Designing a minibinder for Archaeoglobus glutaredoxin 2

The target is glutaredoxin 2 from Archaeoglobus: MKLIVFTKKDCPNCPYAKKIAKEVAEELGLEFEEIDIEKDLITALQYNVASTPSIALDEEVLFRGEVPTKEELKREIEKYLR

The starting design is a helical minibinder of 75 residues: SSKFFAKKFKTRRELRLFMKGLKKAAEEVAEEIKKSGNKDKEEAVKARVSKYTGMTEEEREEYAELLLDFVDELL

The predicted pose of the binder on its target:
Amino acid sequence: MKLIVFTKKDCPNCPYAKKIAKEVAEELGLEFEEIDIEKDLITALQYNVASTPSIALDEEVLFRGEVPTKEELKREIEKYLR
Amino acid sequence: SSKFFAKKFKTRRELRLFMKGLKKAAEEVAEEIKKSGNKDKEEAVKARVSKYTGMTEEEREEYAELLLDFVDELL
Repeated sequence: MKLIVFTKKDCPNCPYAKKIAKEVAEELGLEFEEIDIEKDLITALQYNVASTPSIALDEEVLFRGEVPTKEELKREIEKYLR
Repeated sequence: SSKFFAKKFKTRRELRLFMKGLKKAAEEVAEEIKKSGNKDKEEAVKARVSKYTGMTEEEREEYAELLLDFVDELL
């Protein structure tokens, strides 16, 4: 499973979102990817992501245009771990 | 001639994901129109597409056209 963070260049909350998502991915043994929605427009459209930061697990957007706490992110991801 | 987005997809999966995203965007725009009482579909679609700061003008026009078609089907 892959944890994806959608970012863009002028995004004040994106550095923090990347930090917590990367930490959670490491703790849960997930692959991690960052996608810049201005450089990879097609992927942003495929995920219907117009705002940043956004966080997805595989094909599902968990948080759209917001930054969860680390605990909230882990809780959402754990719903998919079986 | 060819539309910009139609040329981008090499697999059925890529196209499916694009259509899923487009349909989801259209559902959100249609709900915004219904809740706000705003009947100007073109303005609502333009507002949504304007959020994509990485689009060229051509991409913006093509995506807006696709999005408007799906929004019309939902209204």

All structures and changes in binding described here are computer predictions, with no laboratory measurement behind them.

The binder sits against a short target helix and the loops around it. Binder Phe5, Phe9, Phe18, Tyr52, Met55 and Tyr63 gather around a hydrophobic patch formed by target Leu41, Ile42 and Leu45. Along the binder's second helix, Arg13, Arg16 and Lys20 form salt bridges to the acidic pair of target Glu59 and Glu60, while binder Glu28 and Arg48 hydrogen-bond to target Asn48. Each round makes swaps in the binder and compares the result with the parent sequence, the best design up to that point.

Round 1. Problem: What does E14R/E59K, in the binder's second and fourth helices, do to binding? Solution: Predicted affinity decreases sharply. Binder Arg14 keeps the backbone hydrogen bond that Glu14 makes to target Gln46, but binder Lys59 only grazes target Leu41, against which the glutamate rests. That small loss hardly explains the drop. The two charge reversals may disturb the binder's electrostatics, though their effects cannot be separated.

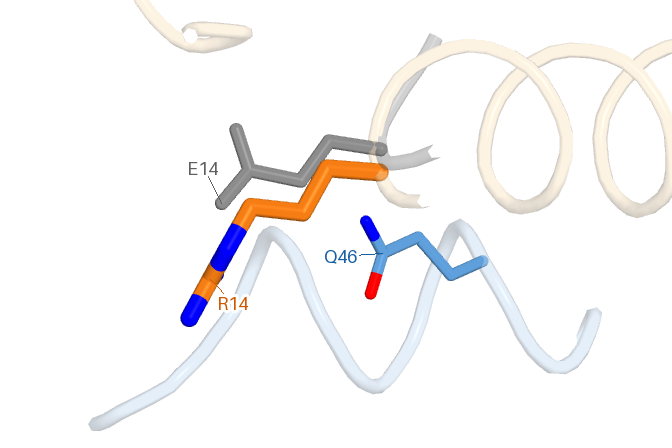
E14R beside target Gln46, with the old side chain in gray, the new one in orange and target residues in blue. The close-ups each come from a single predicted structure, whose polar contacts are dashed; the text follows the consensus of the predictions, so the two can differ.

Round 2. Problem: How does L17N, in the second helix, fare? Solution: Predicted binding is reduced. Binder Leu17 lies against target Gln46 and Glu59, whereas asparagine reaches only Gln46. The salt bridges from binder Arg16 to target Glu59 and binder Lys20 to target Glu60 also vanish. Leucine's nonpolar bulk probably helps seat this stretch of helix beside the acidic pair.

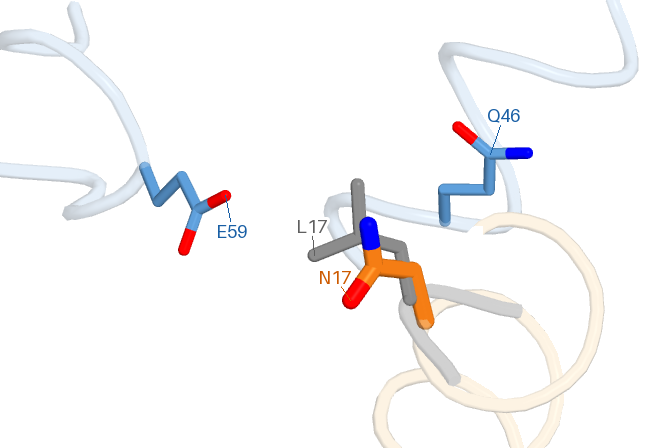
L17N with target Gln46 and Glu59.

Round 3. Problem: What follows from E14R/L22N, both in the second helix? Solution: The pair is expected to reduce affinity greatly. In the parent sequence, binder Glu14 makes its backbone bond to target Gln46 and binder Leu22 brushes target Leu45; the variant cannot be placed reliably on the target. Asparagine, polar and a poor helix former, may unsettle the fold. E14R is also suspect after round 1, but neither round tests it alone.

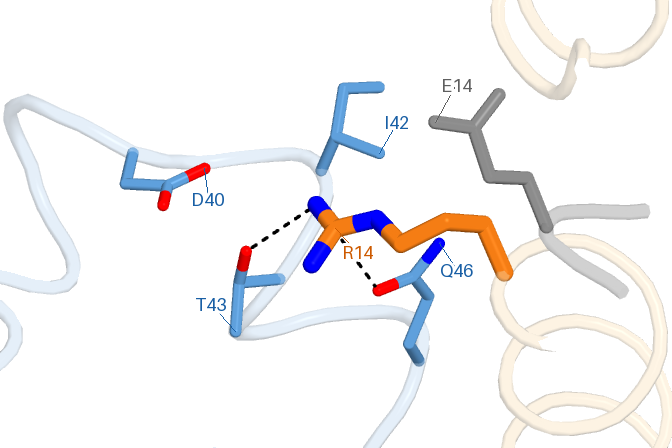
E14R near target Asp40, Ile42, Thr43 and Gln46.

Round 4. Problem: What is the effect of L17F/K51P, in the second and third helices? Solution: Predicted affinity decreases. Binder Phe17 keeps leucine's partners and adds target Tyr47, and binder Tyr52 gains target Ala44. However, binder Pro51 largely gives up lysine's contact with target Ala50. Binder Lys24 and Glu28 let go of target Asn48, and binder Arg16 loses its salt bridge. Either the larger ring or the helix-breaking proline could be shifting the binder.

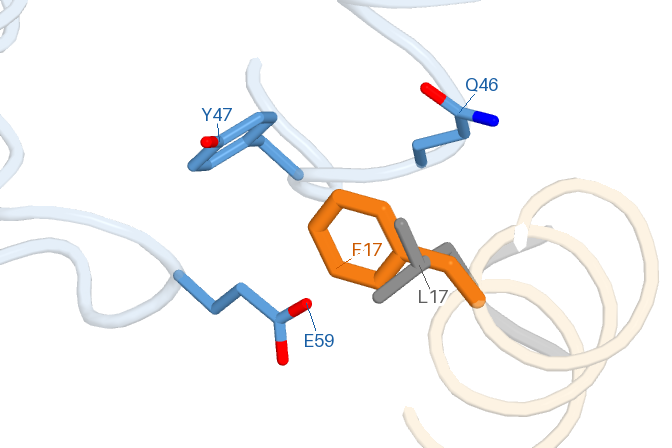
L17F with target Gln46, Tyr47 and Glu59.

Round 5. Problem: F9Y adds a hydroxyl in the loop after the first helix. What happens? Solution: The swap is expected to reduce affinity. Binder Tyr9 still leans on target Ile42, as phenylalanine does, and also reaches target Gln46, so the contacts do not explain the loss. The hydroxyl may be costly to bury without a hydrogen-bond partner.

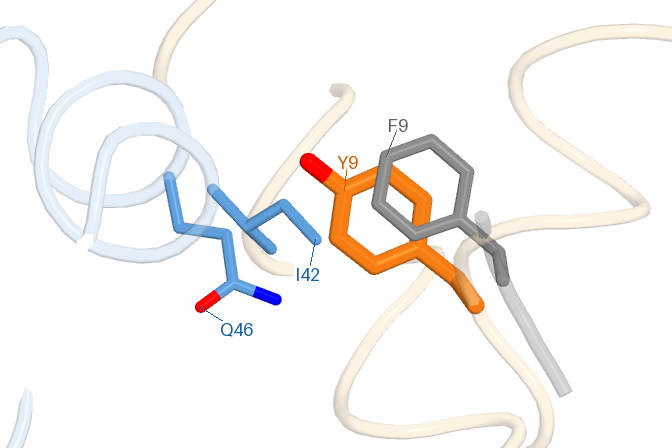
F9Y with target Ile42 and Gln46.

Round 6. Problem: How does E28Y/K51Y, placing tyrosines in the second and third helices, compare? Solution: Predicted binding is reduced. Binder position 28 trades its hydrogen bond to target Asn48 for hydrogen bonding and packing with target Arg64. Binder Tyr51 rests on target Ala50, as lysine does. The bond to Asn48 may be worth more than its replacement, although Tyr51 could also be responsible.

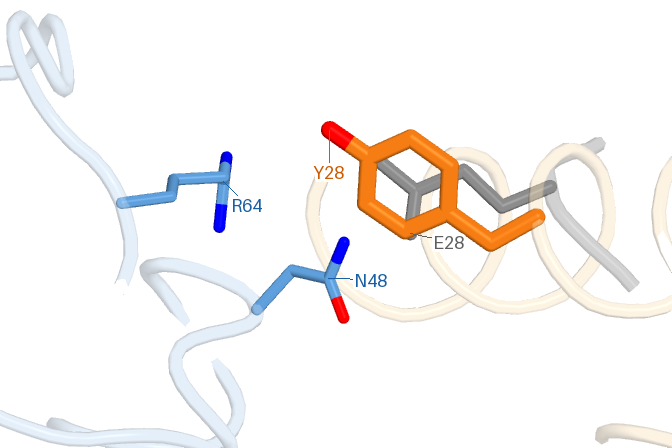
E28Y with target Asn48 and Arg64.

Round 7. Problem: What does R13I/K51Y do in those same two helices? Solution: There is a large decrease in predicted affinity. Binder Arg13 forms a salt bridge with target Glu59, while the shorter, uncharged isoleucine finds no lasting partner. Binder Tyr51 again keeps the contact with target Ala50. The lost bridge is a plausible cause, but K51Y is never tested by itself.

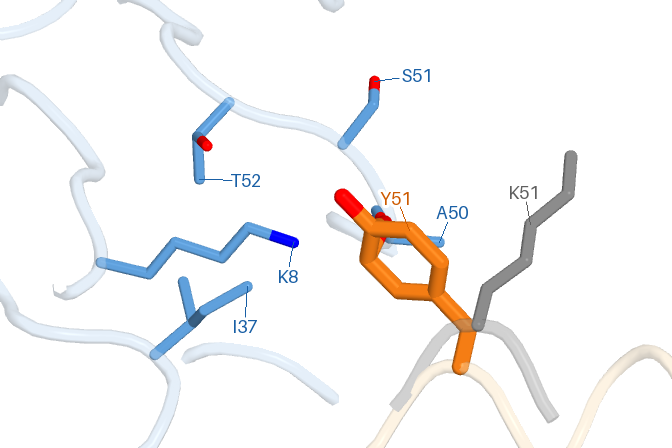
K51Y near target Lys8, Ile37, Ala50, Ser51 and Thr52.

Round 8. Problem: K24E reverses a charge in the second helix. How does binding respond? Solution: Predicted affinity increases. Both lysine and glutamate lie against target Asn48, so that contact does not explain the gain. Target Arg64 is nearby, and its positive charge probably suits an acidic neighbor better than a basic one. K24E enters the parent sequence.

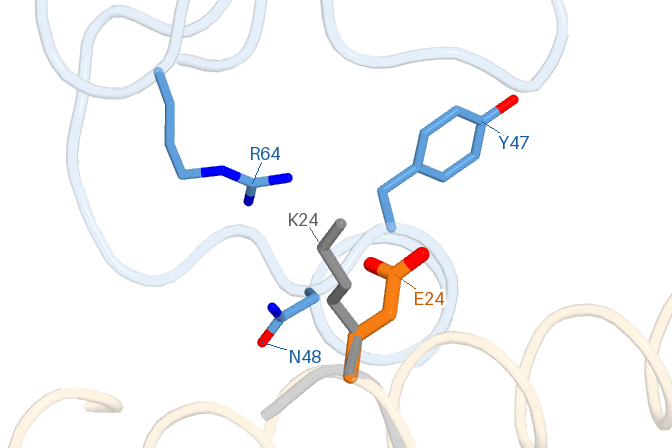
K24E with target Tyr47, Asn48 and Arg64.

Round 9. Problem: What comes of L17S/M55V, in the second helix and the loop after the third? Solution: Predicted binding is greatly reduced. Binder Leu17 had covered target Gln46 and Glu59, and binder Met55 target Leu41 and Leu45, but the variant has no dependable bound arrangement. Shrinking both side chains probably removes packing at separate parts of the interface, with each one's share unknown.

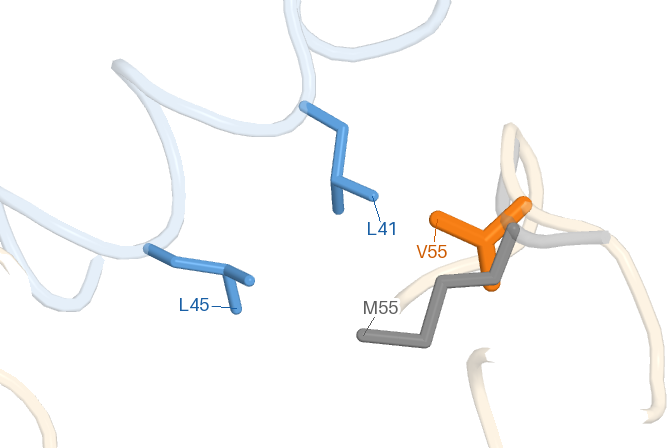
M55V with target Leu41 and Leu45.

Round 10. Problem: How does K20M/Y52F, in that same helix and loop, perform? Solution: Predicted affinity decreases. Binder Lys20 forms a salt bridge to target Glu60 and a hydrogen bond to the backbone of target Glu59; uncharged methionine makes neither. Binder Phe52 keeps target Leu45, Val49 and Ala50 but loses Leu41, and binder Lys51 slips off target Ala50. Losing lysine's polar bonds seems the likelier cause, though this round cannot separate the swaps.

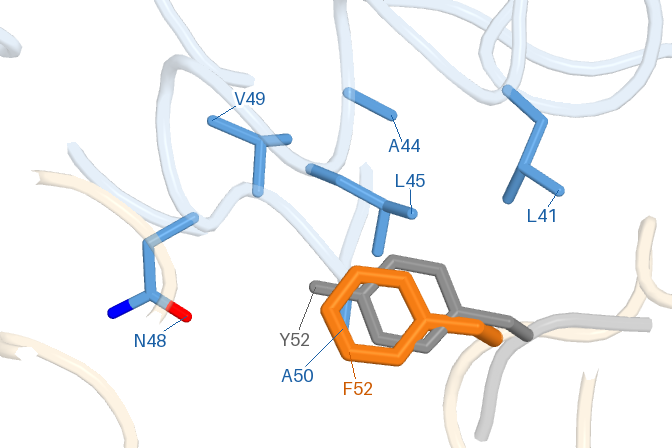
Y52F with target Leu41, Ala44, Leu45, Asn48, Val49 and Ala50.

Round 11. Problem: What is the result of F18L/G21N, about a turn apart in the second helix? Solution: The pair is expected to reduce affinity substantially. In the parent sequence, binder Phe18 presses on target Leu45, and binder Gly21 skims target Leu45, Gln46 and Asn48. No trustworthy complex emerges for the variant. Asparagine may crowd a gap that only glycine fits, leucine may underfill the ring's space, or both.

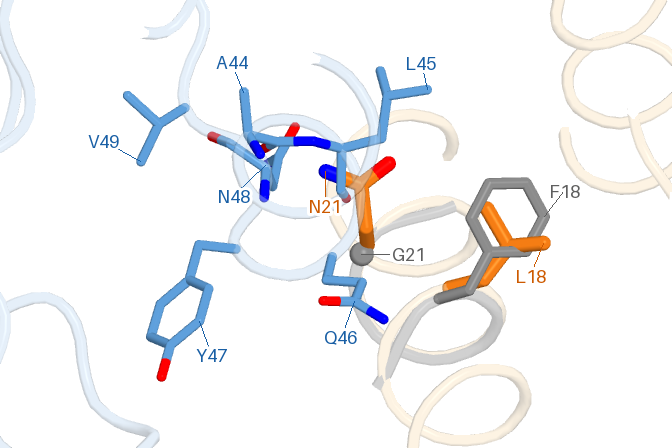
G21N and F18L, laid onto the parent's pose, with target Ala44 through Val49.

Round 12. Problem: R16E turns a basic residue of the second helix acidic. What changes? Solution: Predicted binding is essentially unchanged. Binder Arg16's salt bridge to target Glu59 disappears, and glutamate makes no stable contact in its place. The bridge appears dispensable, perhaps because binder Arg13 and Lys20 already serve the acidic pair. The parent sequence keeps Arg16.

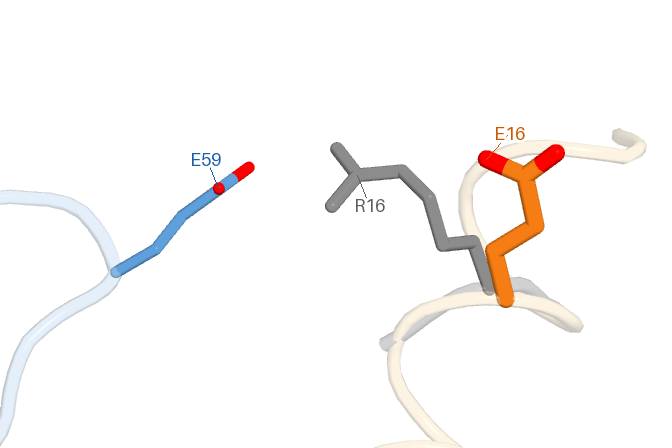
R16E with target Glu59.

Round 13. Problem: What does A47R/R48K, at adjacent positions in the third helix, do? Solution: Predicted binding is improved. Binder position 47 has no persistent target contact as either alanine or arginine, and binder Lys48 keeps arginine's hydrogen bond to target Asn48. The contacts leave the gain unexplained, and neither swap can take sole credit. Both are carried forward.

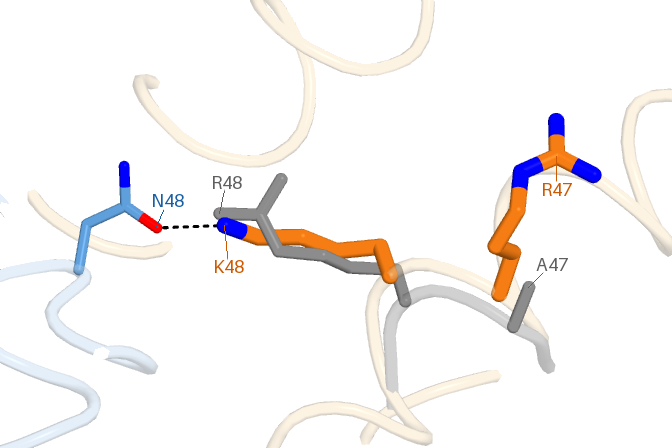
R48K and A47R with target Asn48.

Round 14. Problem: How does F9L/Y52F, changing two loop aromatics, fare? Solution: The pair is expected to enhance affinity. Binder Leu9 only lightly touches target Ile42 and Gln46, where phenylalanine packs against Ile42. As in round 10, binder Phe52 keeps target Leu45, Val49 and Ala50 while losing Leu41, and binder Lys51 leaves target Ala50. These thinner contacts do not explain the gain. Both swaps join the parent sequence, and this tolerance of Phe52 points toward K20M as the trouble in round 10.

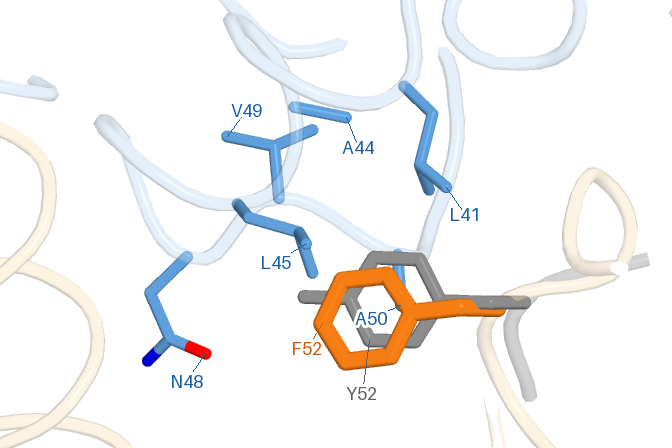
Y52F among target Leu41, Ala44, Leu45, Asn48, Val49 and Ala50.

Round 15. Problem: What follows from F5L/K20H, in the first and second helices? Solution: Predicted affinity decreases. Binder Phe5 covers target Ile42 and Leu45, whereas leucine just grazes Ile42, which binder Phe4 now contacts. Binder His20, shorter than lysine and mostly neutral, loses the bonds to target Glu59 and Glu60. Either loss could account for the result.

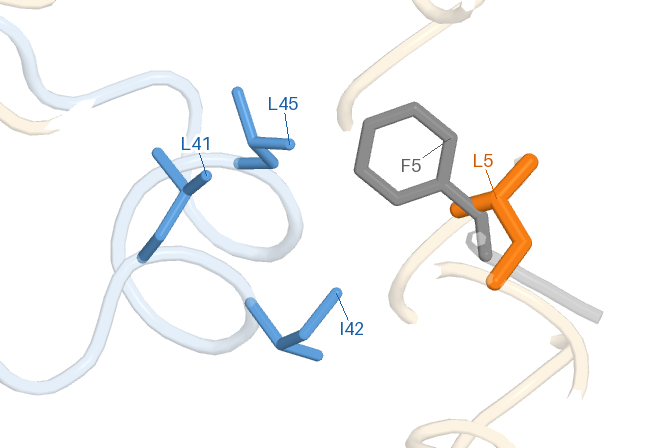
F5L with target Leu41, Ile42 and Leu45.

Round 16. Problem: What is the effect of K20W/T53R, in the second helix and the loop after the third? Solution: Predicted binding is much reduced. The parent sequence ties binder Lys20 to target Glu59 and Glu60, and hydrogen-bonds binder Thr53 to target Glu38; the variant's placement is too uncertain to read. Tryptophan cannot form a salt bridge, and arginine, despite complementing Glu38 in charge, may be too long for threonine's place.

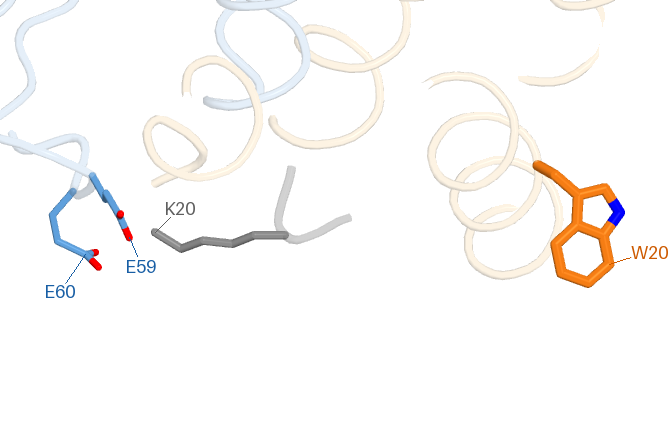
K20W, laid onto the parent's pose, with target Glu59 and Glu60.

The best design comes from round 14 and carries F9L/K24E/A47R/R48K/Y52F: SSKFFAKKLKTRRELRLFMKGLKEAAEEVAEEIKKSGNKDKEEAVKRKVSKFTGMTEEEREEYAELLLDFVDELL

Its predicted binding is greatly improved over the start. Its interface is modelled with confidence and includes a salt bridge from binder Glu24 to target Arg64, supporting the charge explanation in round 8.

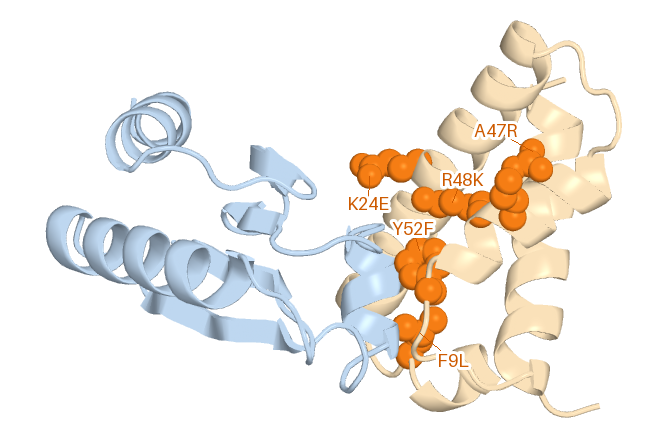
The final complex, with the target in pale blue, the binder in pale orange and side chains that differ from the start as orange spheres.

For this target, the predictions favor a nonpolar cover over target Leu41, Ile42 and Leu45, supplied by binder Phe5, Phe18, Phe52, Met55 and Tyr63. Binder Leu17 suits the space beside target Gln46, and leucine is accepted at binder position 9. They also favor matched charges: binder Arg13 and Lys20 facing target Glu59 and Glu60, and binder Glu24 facing target Arg64, while Arg16 appears optional. The preferred design retains hydrogen bonds from binder Glu28 and Lys48 to target Asn48, and from binder Thr53 to target Glu38.

Single swaps argue against asparagine at binder position 17 and tyrosine at 9. With less certainty, since the swaps come in pairs, the predictions discourage replacing binder Arg13 or Lys20 with uncharged residues, shrinking Phe5, Phe18 or Met55, enlarging Gly21, putting arginine at 14, or placing tyrosine or proline at 51. Extra contacts alone are no promise of higher predicted affinity.